# Antibody Fv substitutions against the activator of osmoprotectant transporter ProP

Target, the activator of osmoprotectant transporter ProP: MNTSLTPQPPAGDVETTAATTAATAPAPAQSPRSLLKKLQAEFPAFRDCLPLSIGIDKQLLARMPDLDRKTMRTALGIHTGSLRYLKVMEKAKVRYDLDGTAGAEVTDTHRAHATQVLQERFKKEAERKKAERAAAAAEEAARVRNEKLQQLTAKFSRKG

Starting Fv, numbered sequentially along each chain: VH: QVQLVESGGGLVKPGGSLRLSCVSSGFTVSNSMISWVRQAPGGGLEWVANIYMDEDIQYYVDSVKGRFTSSRDNTKNSLFLQLNSLRAEDTGIYYCTRDTFWEENWGQGTLVTVSS VL: DVVLTQSPLSLPVILGQPASISCRSSQSPLEFILFGGINWFQQRPGQSPRRLIYKISDRYSGVPERFSGSGSGTDFTLEISRVEAEDVGIYYCMQESKFTETFGQGTKVEIK

All structures and binding effects described here are computed predictions, not experimental measurements.

## Trial 1: heavy N31H + light K98N

Heavy N31H + light K98N reduces predicted binding. In CDR-L3, light N98 rests against target G77 as the lysine does, while heavy position 31 stays at the fringe near target A29. Elsewhere, light L34 and K55 lose packing against target I54 and K58, although heavy E55 gains a salt bridge to target R33. Contacts at the substituted positions do not explain the decline, and the starting Fv remains the working design.

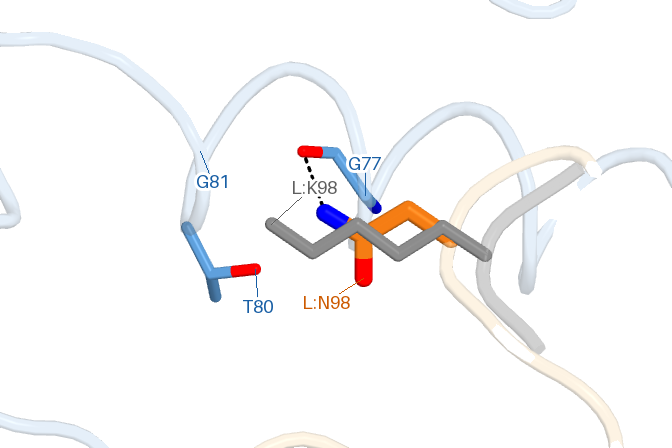
Light K98N beside target G77, T80 and G81, with the old side chain gray, the new one orange and target residues blue. Throughout, dashed lines are the polar contacts of just the one model drawn; the text goes by what most predictions agree on, which may be fewer bonds.

## Trial 2: heavy M33Y + heavy W102T

With heavy M33Y + heavy W102T, predicted binding is essentially unchanged. The larger heavy Y33 in CDR-H1 keeps the contact with target K70, reaches T71 and hydrogen-bonds to T74. In CDR-H3, heavy T102 loses the tryptophan's hydrogen bond to the target P65 backbone. The gain and loss may cancel, and neither substitution is kept.

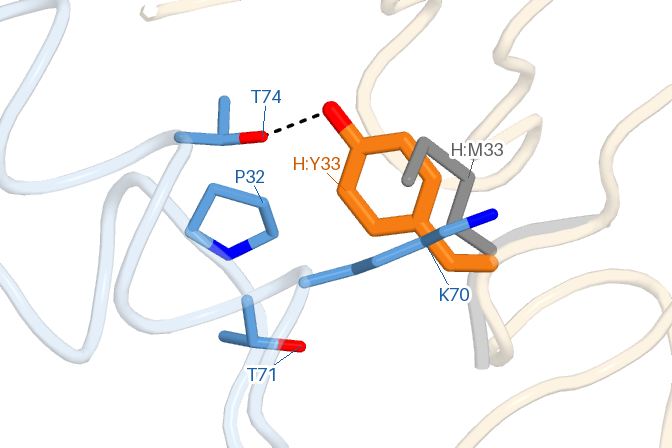
Heavy M33Y near target K70, T71 and T74, with the old binder overlaid on the new pose.

## Trial 3: heavy W102L + light F35D

Heavy W102L + light F35D is predicted to weaken binding and is dropped. Leucine cannot donate the side-chain hydrogen bond to target P65. In CDR-L1, the light F35 ring lies against target R73 and L76, whereas aspartate only grazes target D57, another acid. Lost aromatic packing is a plausible cost, though the two effects cannot be separated.

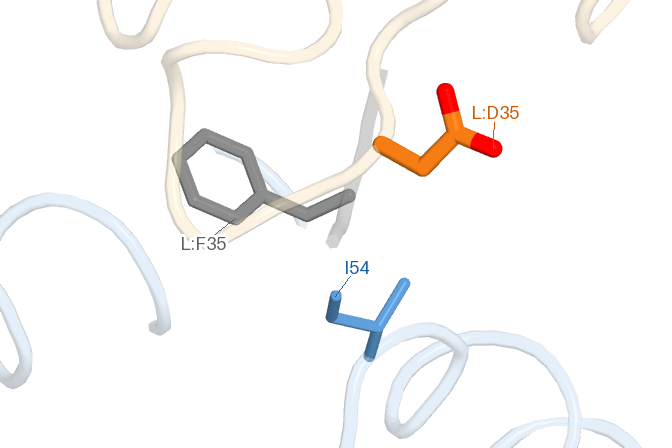
Light F35D and target I54, with the old binder overlaid on the new pose.

## Trial 4: light I33V + light E101Q

The modelled interface deteriorates sharply with light I33V + light E101Q, so the working design stands. The variant cannot be placed reliably, leaving only the old contacts to interpret. Light I33 touches target I54, and light E101 in CDR-L3 forms salt bridges with target K70 and R73. Neutralizing that acid seems more disruptive than trimming one carbon, but this pair alone cannot establish it.

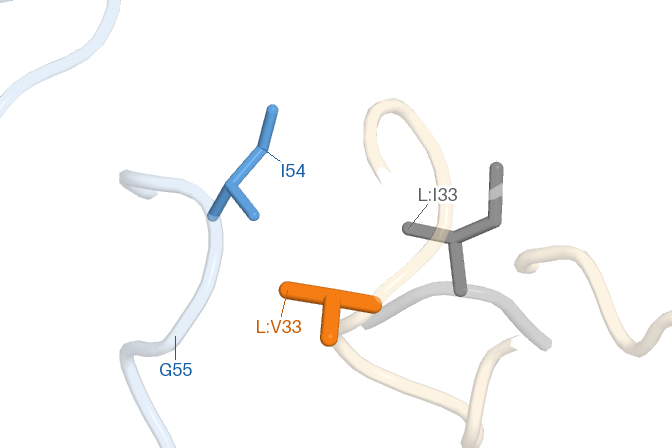
Light I33V beside target I54 and G55.

## Trial 5: light Y54V + light K55E

Predicted affinity is lower with light Y54V + light K55E. Light K55 in CDR-L2 pairs with target D57, and glutamate puts a like charge there instead. Light E55 does find a salt bridge to target R69, which framework residue light V54 now also touches. These gains apparently fail to offset the repulsion and the loss of CDR-L1 contacts with target I54 and H113. Both substitutions are discarded.

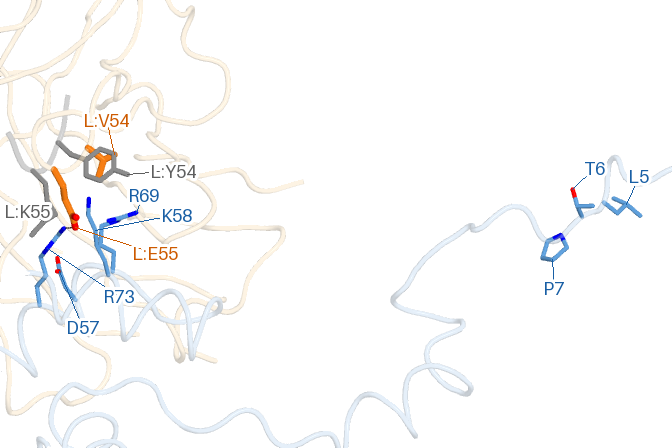
Light Y54V + light K55E near target D57, K58, R69 and R73.

## Trial 6: heavy S30N + light L30M

Heavy S30N + light L30M leaves predicted binding about the same. Heavy position 30 has no stable target contact with either side chain. In CDR-L1, light M30 keeps target H110 and trades H113 for T109, which looks like an even exchange of packing. The pair is not carried forward.

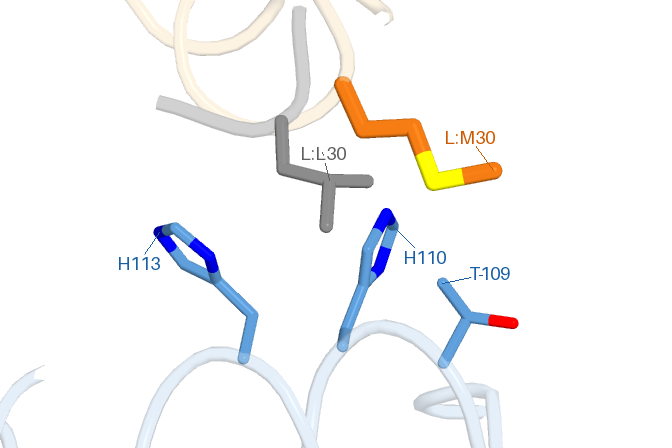
Light L30M beside target T109, H110 and H113.

## Trial 7: light K55E + light R59H

The light K55E + light R59H variant is expected to be a much weaker binder and is set aside. No dependable bound arrangement emerges. In the working design, light R59 makes no lasting target contact, while light K55 engages target D57 and K58. A second decline involving K55E suggests that this patch prefers a positive partner, although the substitution is not tested alone.

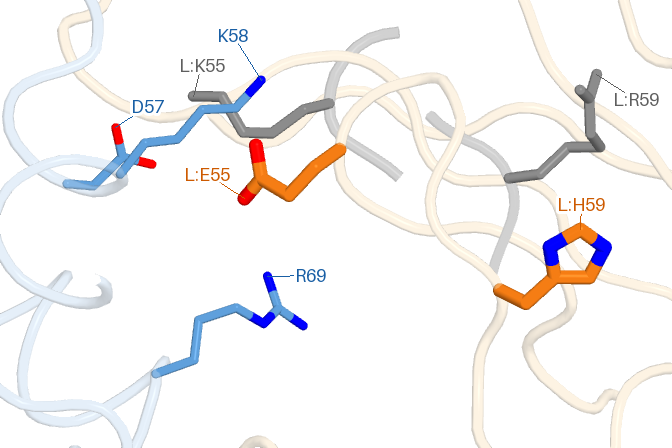
Light K55E + light R59H with target D57, K58 and R69.

## Trial 8: heavy Y52S + light F35Y

Heavy Y52S + light F35Y improves predicted binding and becomes the working design. In CDR-H2, heavy Y52 lies against target P32 and T71, while serine only brushes P32. Light Y35 preserves the aromatic packing on target R73 and L76 and adds a hydroxyl. With no new contact at either position, the gain is unexplained and cannot be assigned to one substitution.

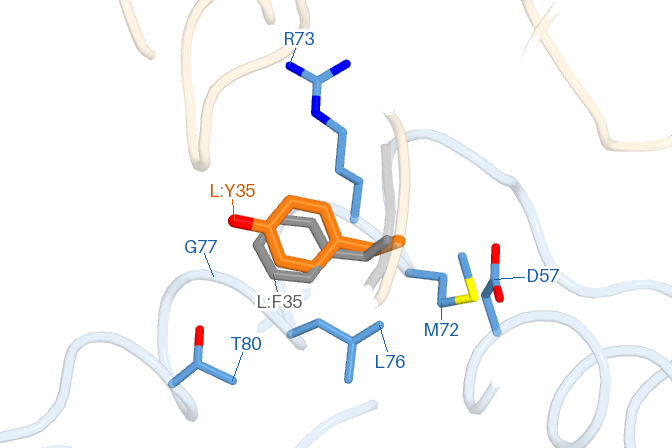
Light F35Y among target D57, M72, R73 and L76.

## Trial 9: heavy S32A + light F99L

Predicted binding is reduced by heavy S32A + light F99L, and neither is retained. Heavy position 32 remains marginal, near target D68. In CDR-L3, light F99 covers target T74, G77 and I78, but leucine keeps only a faint contact with T74. Glycine leaves a shallow spot on a helix, which a broad ring probably covers better than a branched side chain.

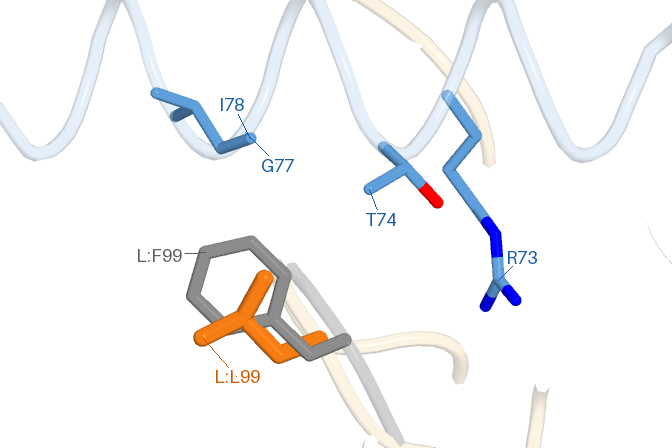
Light F99L with target R73, T74, G77 and I78.

## Trial 10: heavy S52R + light N39A

Heavy S52R + light N39A is predicted to weaken binding greatly. Heavy R52 hydrogen-bonds to target T71 and the backbone of A29 and Q30, while light A39 loses a glancing contact with target R69. The binder also shifts. Accommodating the long arginine may disturb the wider fit, though the alanine could contribute. Despite the added hydrogen bonds, the pair is rejected.

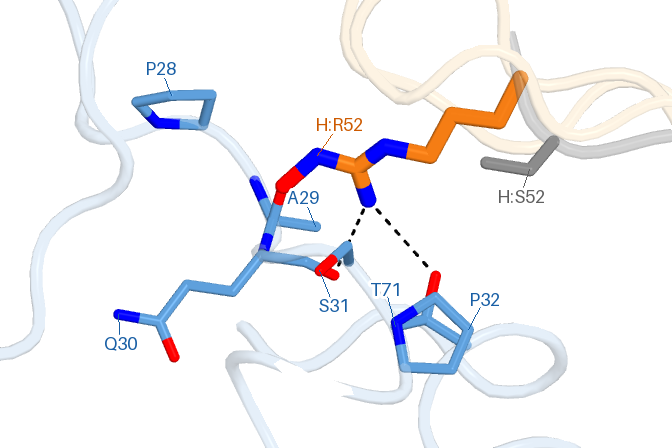
Heavy S52R near target A29, Q30, P32 and T71.

## Trial 11: heavy S35D + light Y54E

The modelled interface improves with heavy S35D + light Y54E, and both join the working design. In CDR-H1, heavy D35 turns a hydrogen bond with target K70 into a salt bridge. Light E54 forms another with target R69, which the tyrosine only skims. The pose shifts, bringing heavy S52, M53 and I57 against target P32, T71 and T74, respectively. Better charge matching with this basic helix is the likely explanation, with credit belonging to the pair.

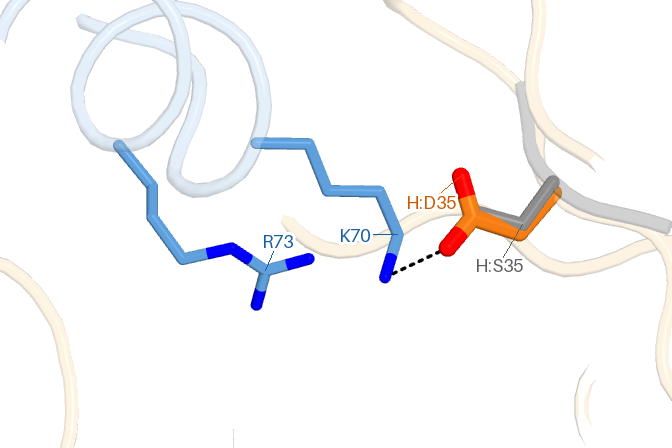
Heavy S35D beside target K70 and R73.

## Trial 12: heavy I57L + light K98P

Predicted affinity holds level with heavy I57L + light K98P, so the working design stays. In CDR-H2, heavy L57 keeps target P32 and exchanges T74 for R33. Light P98 still touches target G77, suggesting that this contact does not depend on the lysine's charge.

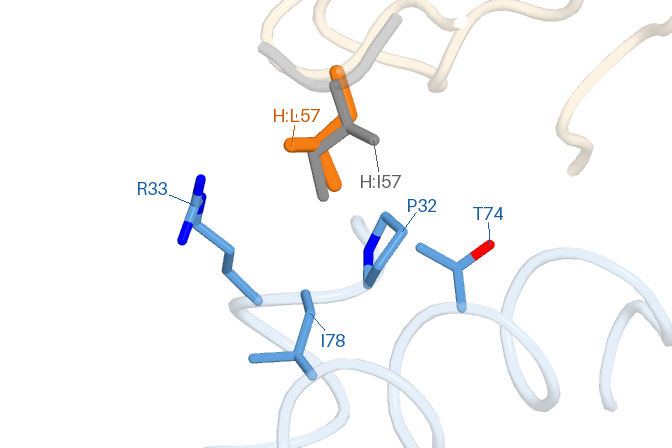
Heavy I57L near target P32, R33, T74 and I78.

## Trial 13: heavy S32Y + heavy F101W

Heavy S32Y + heavy F101W makes no clear difference to predicted binding. Heavy Y32 settles against target D68. In CDR-H3, heavy W101 retains target L61, R69 and M72, reaches D57 and hydrogen-bonds to the L67 backbone. However, heavy D99 loses its packing and backbone hydrogen bond with target R69. The larger rings may gain contacts at a neighbor's expense, and they are not adopted.

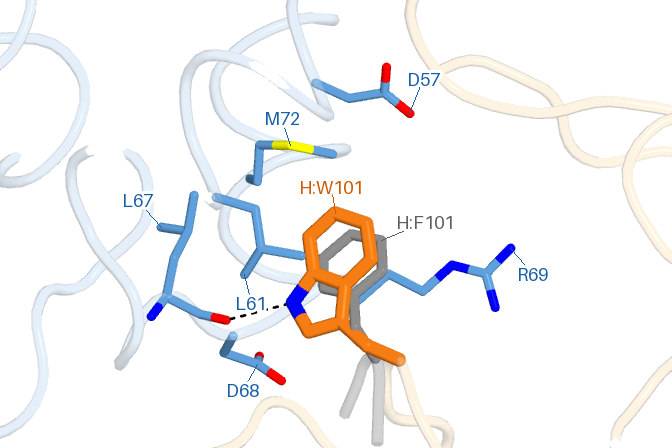
Heavy F101W among target D57, L61, L67, R69 and M72.

## Trial 14: heavy I57Q + light I33V

Predicted binding is effectively unchanged by heavy I57Q + light I33V, and neither is kept. Heavy Q57 maintains contact with target P32 and T74. Light V33 still touches target I54 and adds a backbone hydrogen bond with G55, while heavy D99 loses its own with target R69. Tolerance of light I33V here points to light E101Q as the likelier cause of the decline in trial 4, although the backgrounds differ.

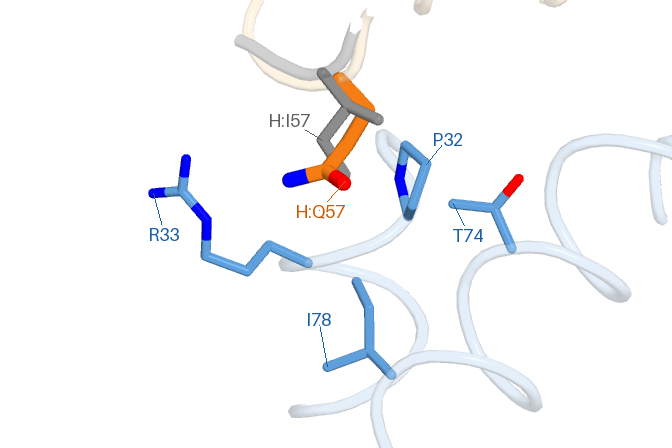
Heavy I57Q near target P32, R33, T74 and I78.

## Heavy S35D + heavy Y52S + light F35Y + light Y54E

The best design overall is the working design from trial 11: VH: QVQLVESGGGLVKPGGSLRLSCVSSGFTVSNSMIDWVRQAPGGGLEWVANISMDEDIQYYVDSVKGRFTSSRDNTKNSLFLQLNSLRAEDTGIYYCTRDTFWEENWGQGTLVTVSS VL: DVVLTQSPLSLPVILGQPASISCRSSQSPLEFILYGGINWFQQRPGQSPRRLIEKISDRYSGVPERFSGSGSGTDFTLEISRVEAEDVGIYYCMQESKFTETFGQGTKVEIK

It is expected to be a much stronger binder than the starting Fv, with moderate confidence in its modelled interface.

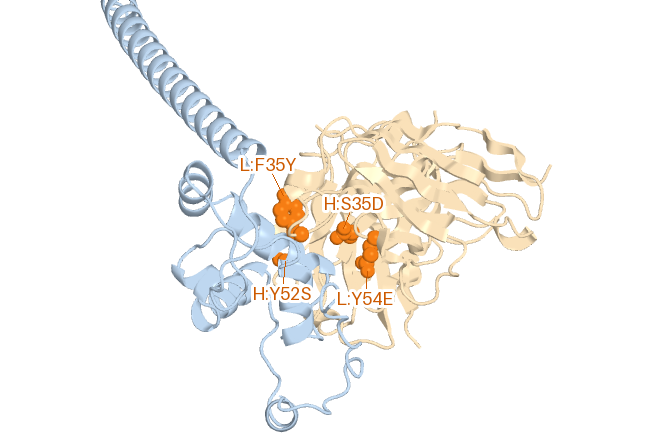
The final complex, with the target pale blue, the binder pale orange and side chains that differ from the start as orange spheres.

The predictions favor acids around target R69, K70 and R73. Heavy D99 and light E54 pair with R69, heavy D35 with K70, light E96 with R73, and light E101 with both K70 and R73. Beside target D57 they favor a positive charge, supplied by light K55.

They also favor rings around this charged center: heavy F101 against target L61 and M72, light Y35 against target R73 and L76, and light F99 over target T74, G77 and I78. Heavy W102 adds packing on target P7 through P10 and a hydrogen bond to P65. A small serine suits heavy position 52 in the best design, and heavy position 57 appears permissive.

The substitutions to avoid, each inferred from paired trials, are those that neutralize light E101, reverse the charge of light K55, remove the ring at light position 35 or 99, or put arginine at heavy position 52. Extra contacts alone do not reliably raise predicted affinity.